Interviewer: The target is the hypervirulence associated protein TUDOR domain-containing protein from Enterobacterales: MTFKLGDEVSWISSASGITKKKIGNVVDVIAPGVSVHKSKFKDDLDASTIPRKEESYVVCVGPRPGSRAKPKYYWPRVSALSLHKDK

The starting nanobody, numbered sequentially like the target, is: EVQLVESGGGLVQAGGSLGLSCSASGLTVDYYSTGWYRQAPGKQREFVARINVAGVINYADTVKGRFTISRDNAKNTVYLQMNSLKPEDTAVYYCSSRYIGDDDYWGQGTLVTVSS

A model of the two together, with the target as the first chain:
Amino acid sequence: MTFKLGDEVSWISSASGITKKKIGNVVDVIAPGVSVHKSKFKDDLDASTIPRKEESYVVCVGPRPGSRAKPKYYWPRVSALSLHKDK
Amino acid sequence: EVQLVESGGGLVQAGGSLGLSCSASGLTVDYYSTGWYRQAPGKQREFVARINVAGVINYADTVKGRFTISRDNAKNTVYLQMNSLKPEDTAVYYCSSRYIGDDDYWGQGTLVTVSS
Repeated sequence: MTFKLGDEVSWISSASGITKKKIGNVVDVIAPGVSVHKSKFKDDLDASTIPRKEESYVVCVGPRPGSRAKPKYYWPRVSALSLHKDK
Repeated sequence: EVQLVESGGGLVQAGGSLGLSCSASGLTVDYYSTGWYRQAPGKQREFVARINVAGVINYADTVKGRFTISRDNAKNTVYLQMNSLKPEDTAVYYCSSRYIGDDDYWGQGTLVTVSS
């Protein structure tokens, strides 16, 4: 499944035994074989240096309105991503 | 508290140009999909232009080639430059911003009147 810049996507992530659904926007497209450190968001990611064999995506989860938190950037496995549909 | 404040509306002759601004507070515009809608008297509100989180721009067909949306992240402001204005562009123009998963936020609107 492929995505494009600006797509709203969701995925399930786990950290410290806590599972969360995350929702964000695709903000960069990473070509097969290219390190995510080549992304313009490299300094915003806590990411592996190992390139992936398939096209992948940097996803931004912005802070909620009214929050002074910084946005968070992720490099999820493509197999975990789905297009997010609003109701 | 989130606020979107439009400015720049007014009266302009057909063929003229006008620039609108949407100043945001309580949110950072580059993390949201922000754009412009308009509502003419007696008509439904319609989409005009949007710039999304990734910077991808979309226009309504009725304004393509005449209107330009832009974003200044340092000023937390989204602009709509309107050229070659027609009487049919007369409307209240609303700034709208969308946080993913939530409802849209709306400004109060600014009136644009295009006279012949």

Designer: Every structure here is computed, and so is every verdict on whether binding rises, falls or holds.

Interviewer: The first mutant has G26R and V53T. Gly26 in CDR1 hydrogen bonds backbone to backbone with target Gly66, and Val53 in CDR2 rests against target Asn25. Is this a predicted downgrade?

Designer: Yes, a downgrade, with no reliable placement on the target. Arginine may restrict a backbone that needs glycine's freedom, or threonine may be too polar for valine's spot.

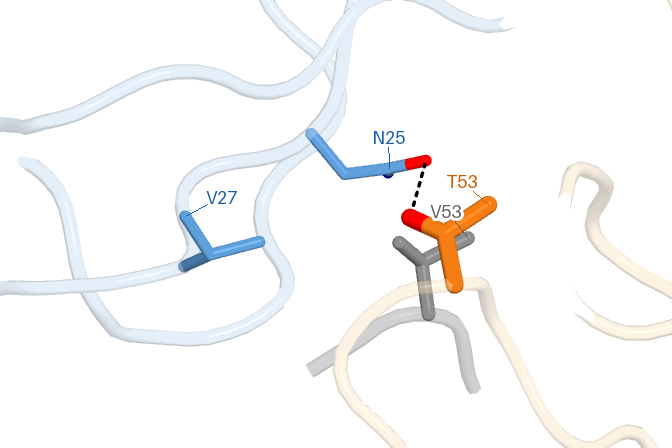
V53T beside target Asn25 and Val27, with the old side chain gray, the new one orange and the target blue. Throughout, dashed lines are the polar contacts of just the one model drawn; the description keeps to bonds found in a majority of the models.

Interviewer: Next come Y31N and V56A. Tyr31 in CDR1 lies against target Pro63 and Pro71, and Val56 in CDR2 touches target Leu5. Is this mutant expected to bind worse?

Designer: Yes, worse, and its position is uncertain. Both replacements remove nonpolar surface. Aromatic rings stack well on prolines, and asparagine is probably a poor substitute.

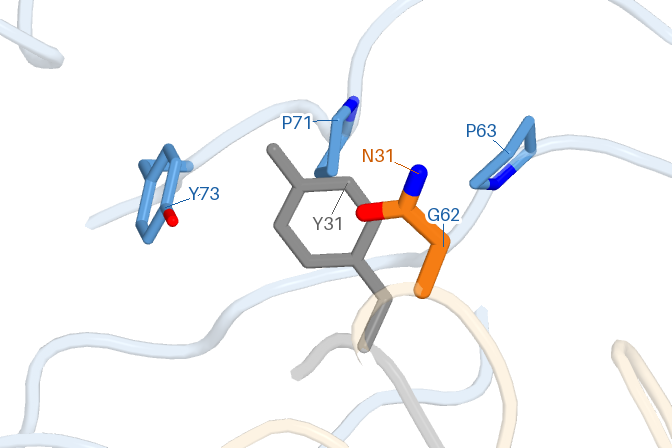
Y31N with target Gly62, Pro63, Pro71 and Tyr73.

Interviewer: In CDR3, take R98H and Y99L. Arg98 forms salt bridges with target Glu8 and Asp86. Tyr99 lies along the target's Gly62 to Pro65 loop and hydrogen bonds to its Gly62 backbone. Would these hurt the modelled grip?

Designer: Yes, predicted binding weakens, with no dependable pose. Histidine is shorter than arginine and mostly uncharged, while leucine lacks tyrosine's ring and hydroxyl. Either loss could matter.

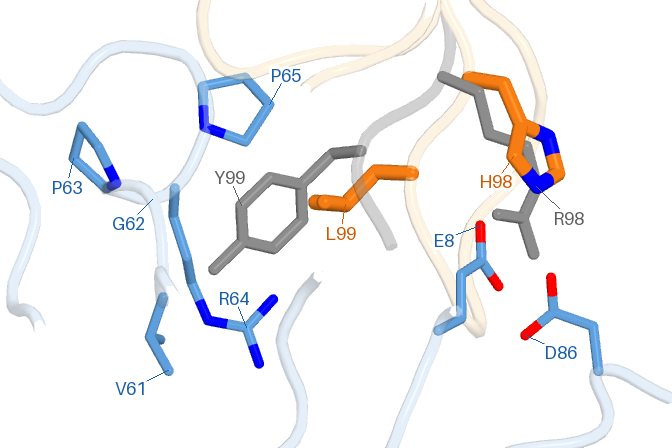
R98H and Y99L overlaid on the baseline pose, with target Glu8, Asp86 and Val61 to Pro65.

Interviewer: Y31K and Y99K put lysines in place of both tyrosines that meet the target's proline-rich loop. Do they compromise computed recognition?

Designer: Yes, recognition is predicted to suffer, and the complex is poorly defined. Flexible, charged chains offer prolines no flat face, and target Arg64 may repel them.

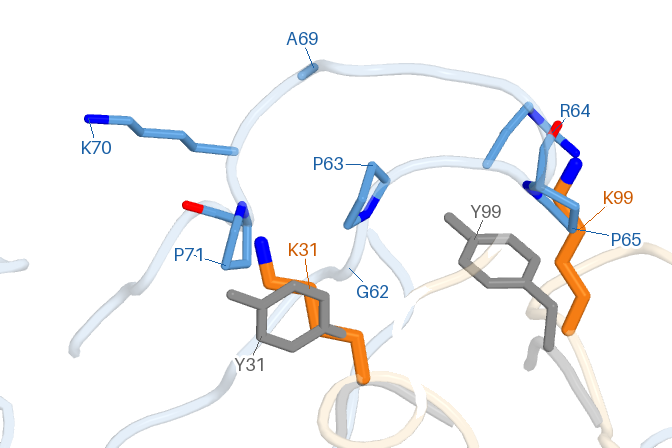
Y31K and Y99K overlaid on the baseline pose, with target Gly62 to Pro65, Lys70 and Pro71.

Interviewer: Now I57T and Y99R. Ile57 in CDR2 has no steady contact, whereas Tyr99 runs along the target loop containing Arg64. Does predicted affinity improve?

Designer: No, it drops, and no clear pose emerges. I suspect Y99R, which replaces a contacting ring with a positive charge near the target's arginine, though I57T could act indirectly.

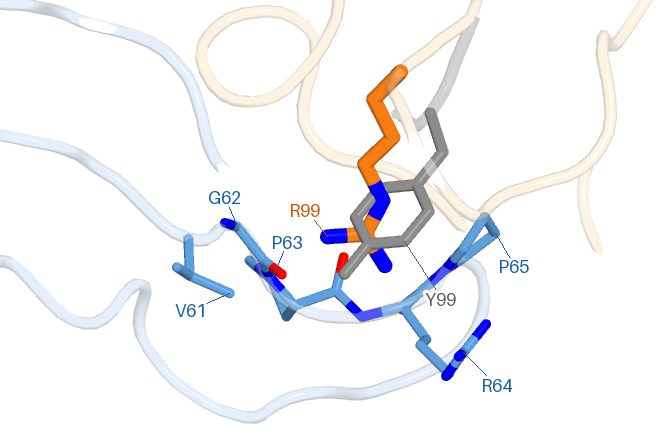
Y99R overlaid on the baseline pose, with target Val61 to Pro65.

Interviewer: What about Y31E and Y99F? Tyr31 touches the target's prolines, and Tyr99 hydrogen bonds to target Gly62. Should we count this as a downgrade from the baseline?

Designer: Yes, a predicted downgrade, without a trustworthy pose. Phenylalanine keeps the ring but drops the hydroxyl, while glutamate brings charge to a nonpolar patch. Their effects can't be separated.

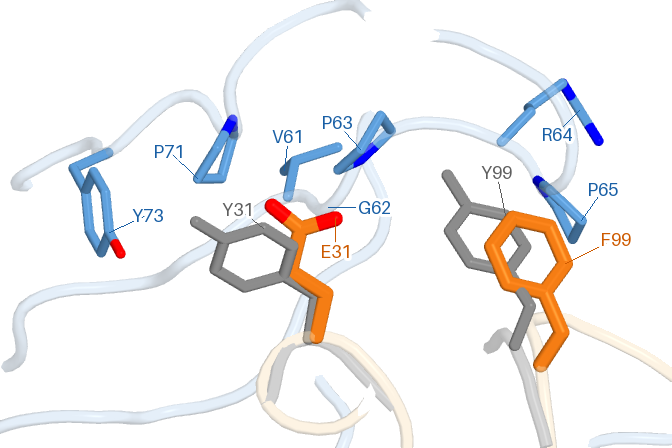
Y31E and Y99F overlaid on the baseline pose, with target Val61 to Pro65, Pro71 and Tyr73.

Interviewer: Y31M and Y99L exchange those same loop-contacting tyrosines for nonpolar chains. Is this mutant going to bind worse in the model?

Designer: Yes, worse, and again it can't be placed reliably. Hydrophobicity alone seems insufficient. The loop may need tyrosine's shape, its hydroxyl or both.

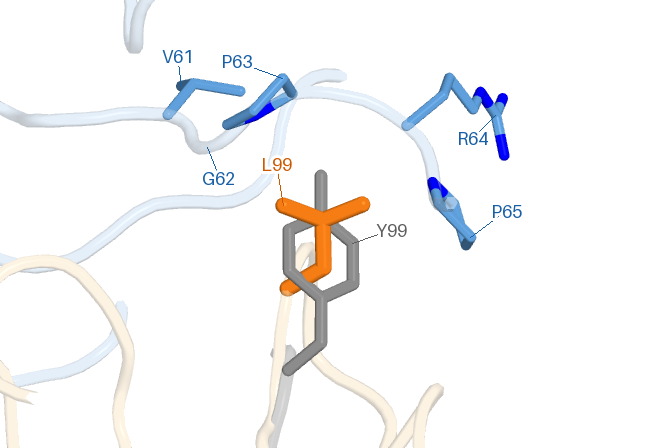
Y99L with target Val61 to Pro65.

Interviewer: Consider Y32R and G101L. Tyr32 in CDR1 hydrogen bonds to the backbone of target Pro63 and leans on target Pro65. Gly101 in CDR3 just grazes target Asp86. Would these loosen the predicted grip?

Designer: Yes, binding is expected to weaken, and the pose is doubtful. Arginine gives up another ring against proline, and leucine may crowd a spot suited to glycine.

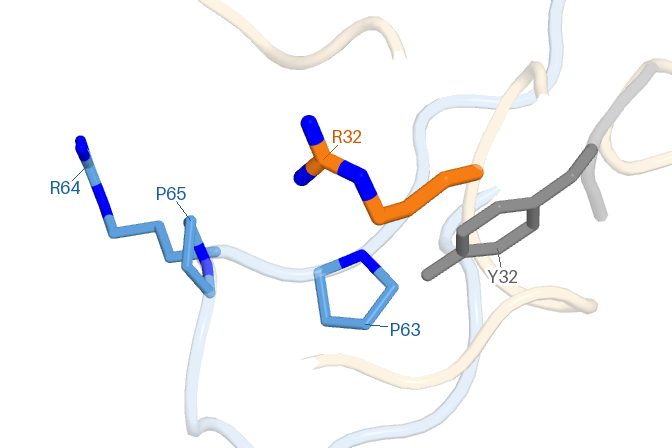
Y32R with target Pro63, Arg64 and Pro65.

Interviewer: I100T and G101I both fall in CDR3. Ile100 sits against target Glu8, Ile23 and Gly24, and Gly101 brushes target Asp86. Is recognition compromised?

Designer: Yes, the prediction says so, and it settles on no pose. Threonine puts a hydroxyl into a partly nonpolar contact, and position 101 may again lack room for a side chain.

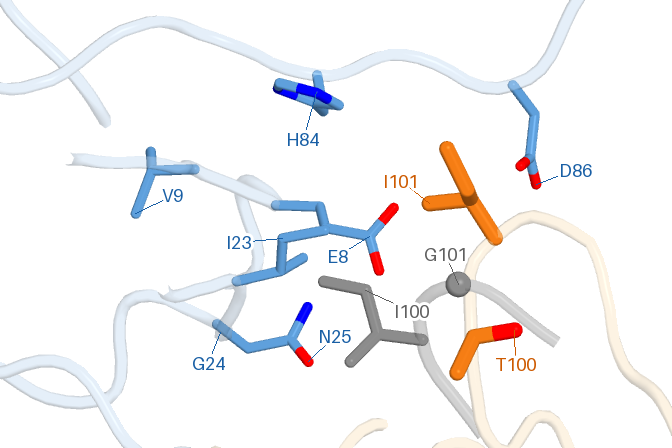
I100T and G101I with target Glu8, Ile23, Gly24 and Asp86.

Interviewer: In CDR2, Val53 touches target Asn25 and Ala54 touches target Leu5. Do V53N and A54Q improve computed affinity?

Designer: No, it falls, leaving the placement uncertain. Polar amides probably suit this surface less well than compact nonpolar groups, especially beside the leucine. The starting design remains the baseline.

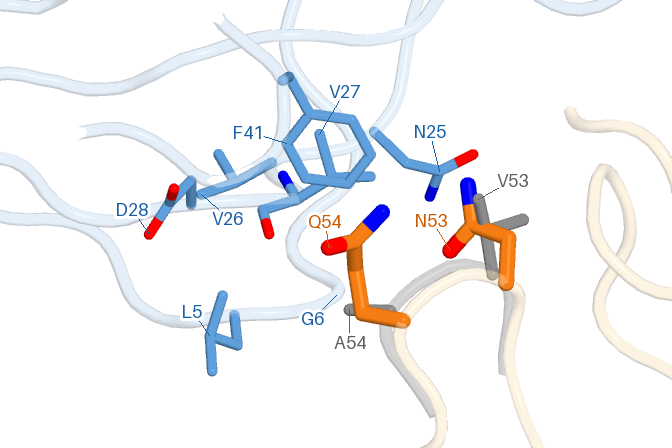
V53N and A54Q overlaid on the baseline pose, with target Leu5, Asn25 and Val27.

Interviewer: Next are S33N and D102G. Ser33 in CDR1 has no steady contact, and Asp102 in CDR3 forms a salt bridge with target Arg64. Is this a downgrade?

Designer: No, a predicted upgrade, and it becomes the baseline. Asn33 hydrogen bonds to target Glu8, while binder Leu27 reaches target Pro65 and binder Ile100 reaches target His84. The salt bridge goes, as does binder Tyr99's hydrogen bond to target Gly62. Asparagine's longer reach may help, or glycine may let CDR3 settle differently.

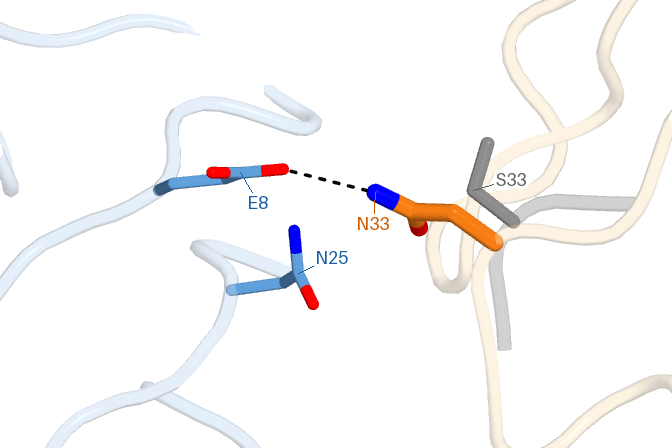
S33N with target Glu8 and Asn25.

Interviewer: On that baseline, take Y31F and Y105G. Tyr31 meets target Pro63 and Pro71, and Tyr105 in CDR3 meets target Pro65. Is this mutant expected to bind worse?

Designer: Yes, far worse, with no credible pose. Glycine removes an entire ring from beside Pro65, which seems the bigger loss. But every mutant altering Tyr31 has fared worse, so its hydroxyl may count too.

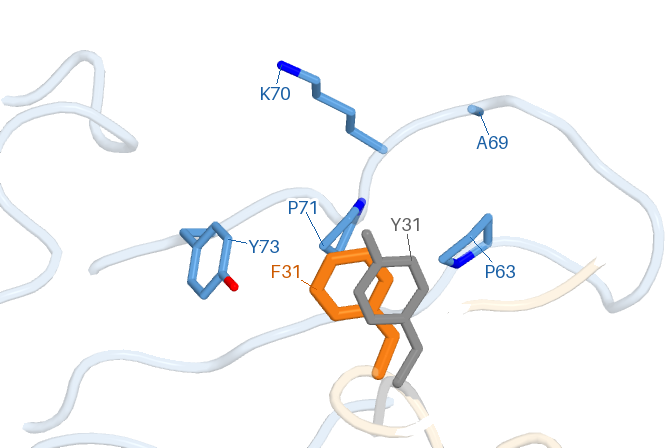
Y31F with target Pro63, Pro71 and Tyr73.

Interviewer: Now A54P and I100V. Ala54 currently touches target Leu5 and Val27, and Ile100 touches target Glu8, Ile23 and His84. Would these hurt the grip?

Designer: No, predicted binding improves greatly, and both join the baseline. Pro54 keeps alanine's contacts and adds target Gly6. Val100 trades target His84 for Gly24 and Asn25. Binder Tyr31 gains target Cys60 and Gly62, and binder Tyr99 recovers its hydrogen bond. Meanwhile binder Leu27, Asn33 and Val53 lose their links to target Pro65, Glu8 and Cys60, respectively. Compact nonpolar side chains may seat more closely here, unlike the polar glutamine and threonine tried earlier, though neither replacement can take sole credit.

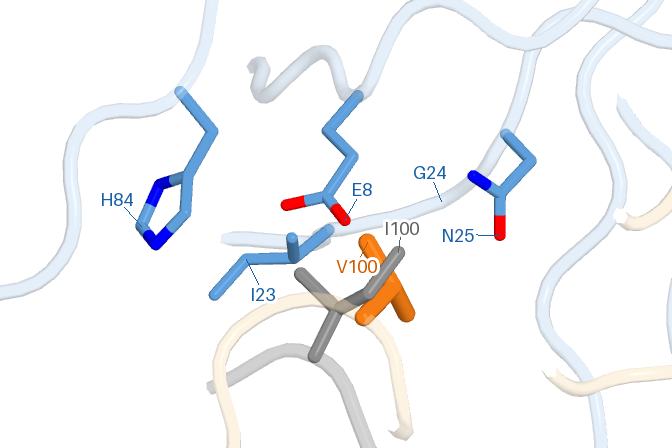
I100V with target Glu8, Ile23, Gly24, Asn25 and His84.

Interviewer: Take G26N and G102Y. Gly26 has its backbone bond to target Gly66, and Gly102 has no steady contact. Do these compromise modelled recognition?

Designer: Yes, it suffers, so the baseline stays. Yet Asn26 keeps the backbone bond, Tyr102 lies against target Arg64 and hydrogen bonds to it, and binder Asn33 regains target Glu8. Only binder Val100's contact with target Asn25 goes. The contacts don't explain the drop; perhaps one of the loops prefers glycine's flexibility.

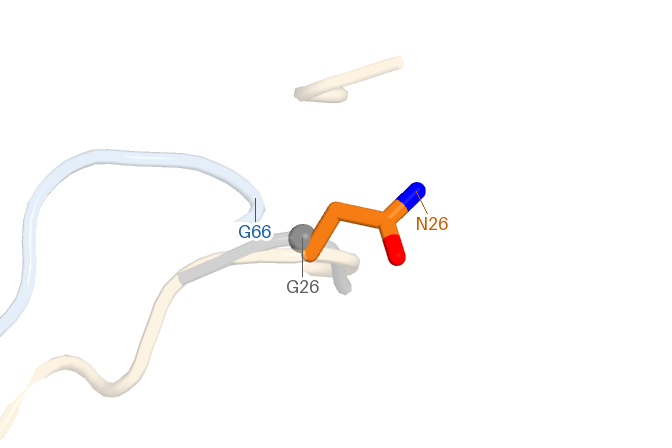
G26N with target Gly66.

Interviewer: Neither Thr34 in CDR1 nor Asp104 in CDR3 has a steady contact with the target. Do T34H and D104P improve affinity?

Designer: Yes, predicted affinity improves, and both are carried forward. Neither new residue contacts the target steadily, but binder Asn33 regains its hydrogen bond to target Glu8. That bond also appeared in the previous, weaker mutant, so it is no full explanation. The effect may come through loop shape, with proline stiffening CDR3.

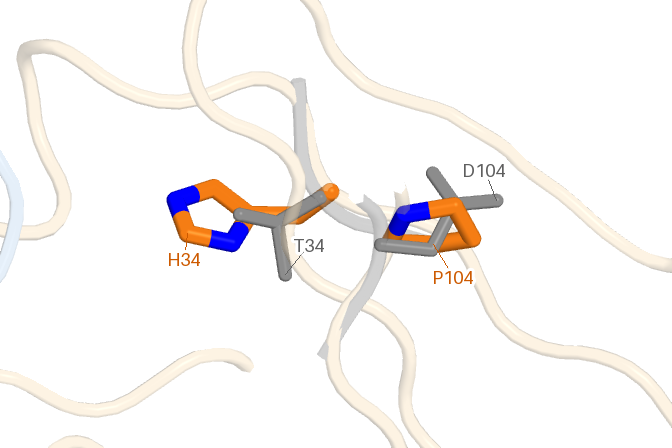
T34H and D104P, with no target residue close enough to draw.

Interviewer: Then there are T28S and Y105F. Thr28 in CDR1 only skims target Pro63, and Tyr105 rests on target Pro65. Should this be considered a downgrade?

Designer: No, the prediction is essentially a lateral move, and the baseline is kept. Ser28 has no steady contact, while Phe105 still rests on Pro65. Set beside the Y105G mutant, this suggests that the ring matters there and the hydroxyl is dispensable.

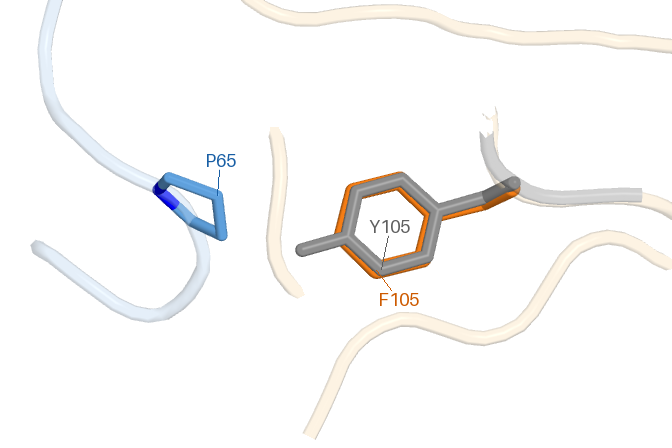
Y105F with target Pro65.

Interviewer: Which design comes out best overall?

Designer: The one carrying S33N, T34H, A54P, I100V, D102G and D104P. It is predicted to bind far better than the start, with a confidently modelled interface: EVQLVESGGGLVQAGGSLGLSCSASGLTVDYYNHGWYRQAPGKQREFVARINVPGVINYADTVKGRFTISRDNAKNTVYLQMNSLKPEDTAVYYCSSRYVGGDPYWGQGTLVTVSS

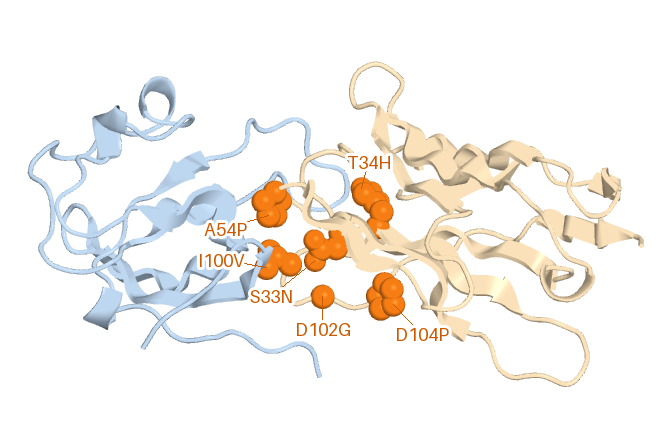
The final complex, with the target pale blue, the binder pale orange and side chains that differ from the start as orange spheres.

Interviewer: What does this target want from a binder?

Designer: The predictions favor aromatic rings around the target's Gly62 to Pro65 loop and Pro71. That means tyrosines at binder positions 31, 32 and 99, the latter two hydrogen bonding to the target's backbone, and tyrosine or phenylalanine at 105. Binder Val2 also touches Pro65, and binder Gly26 pairs with the backbone of target Gly66.

On the neighboring surface they favor compact nonpolar residues: binder Val53 against target Asn25, Pro54 against target Leu5, Gly6 and Val27, and Val100 against target Ile23 to Asn25. Target Glu8 takes polar partners, with a salt bridge from binder Arg98 and hydrogen bonds from binder Asn33 and the Gly101 backbone. A salt bridge to target Arg64 appears unnecessary.

Since the replacements all come in pairs, individual preferences are inferences. Still, the predictions argue against charged or aliphatic substitutes for the loop-facing rings, polar groups at binder positions 53, 54 and 100, and added bulk at binder glycines 26, 101 and 102.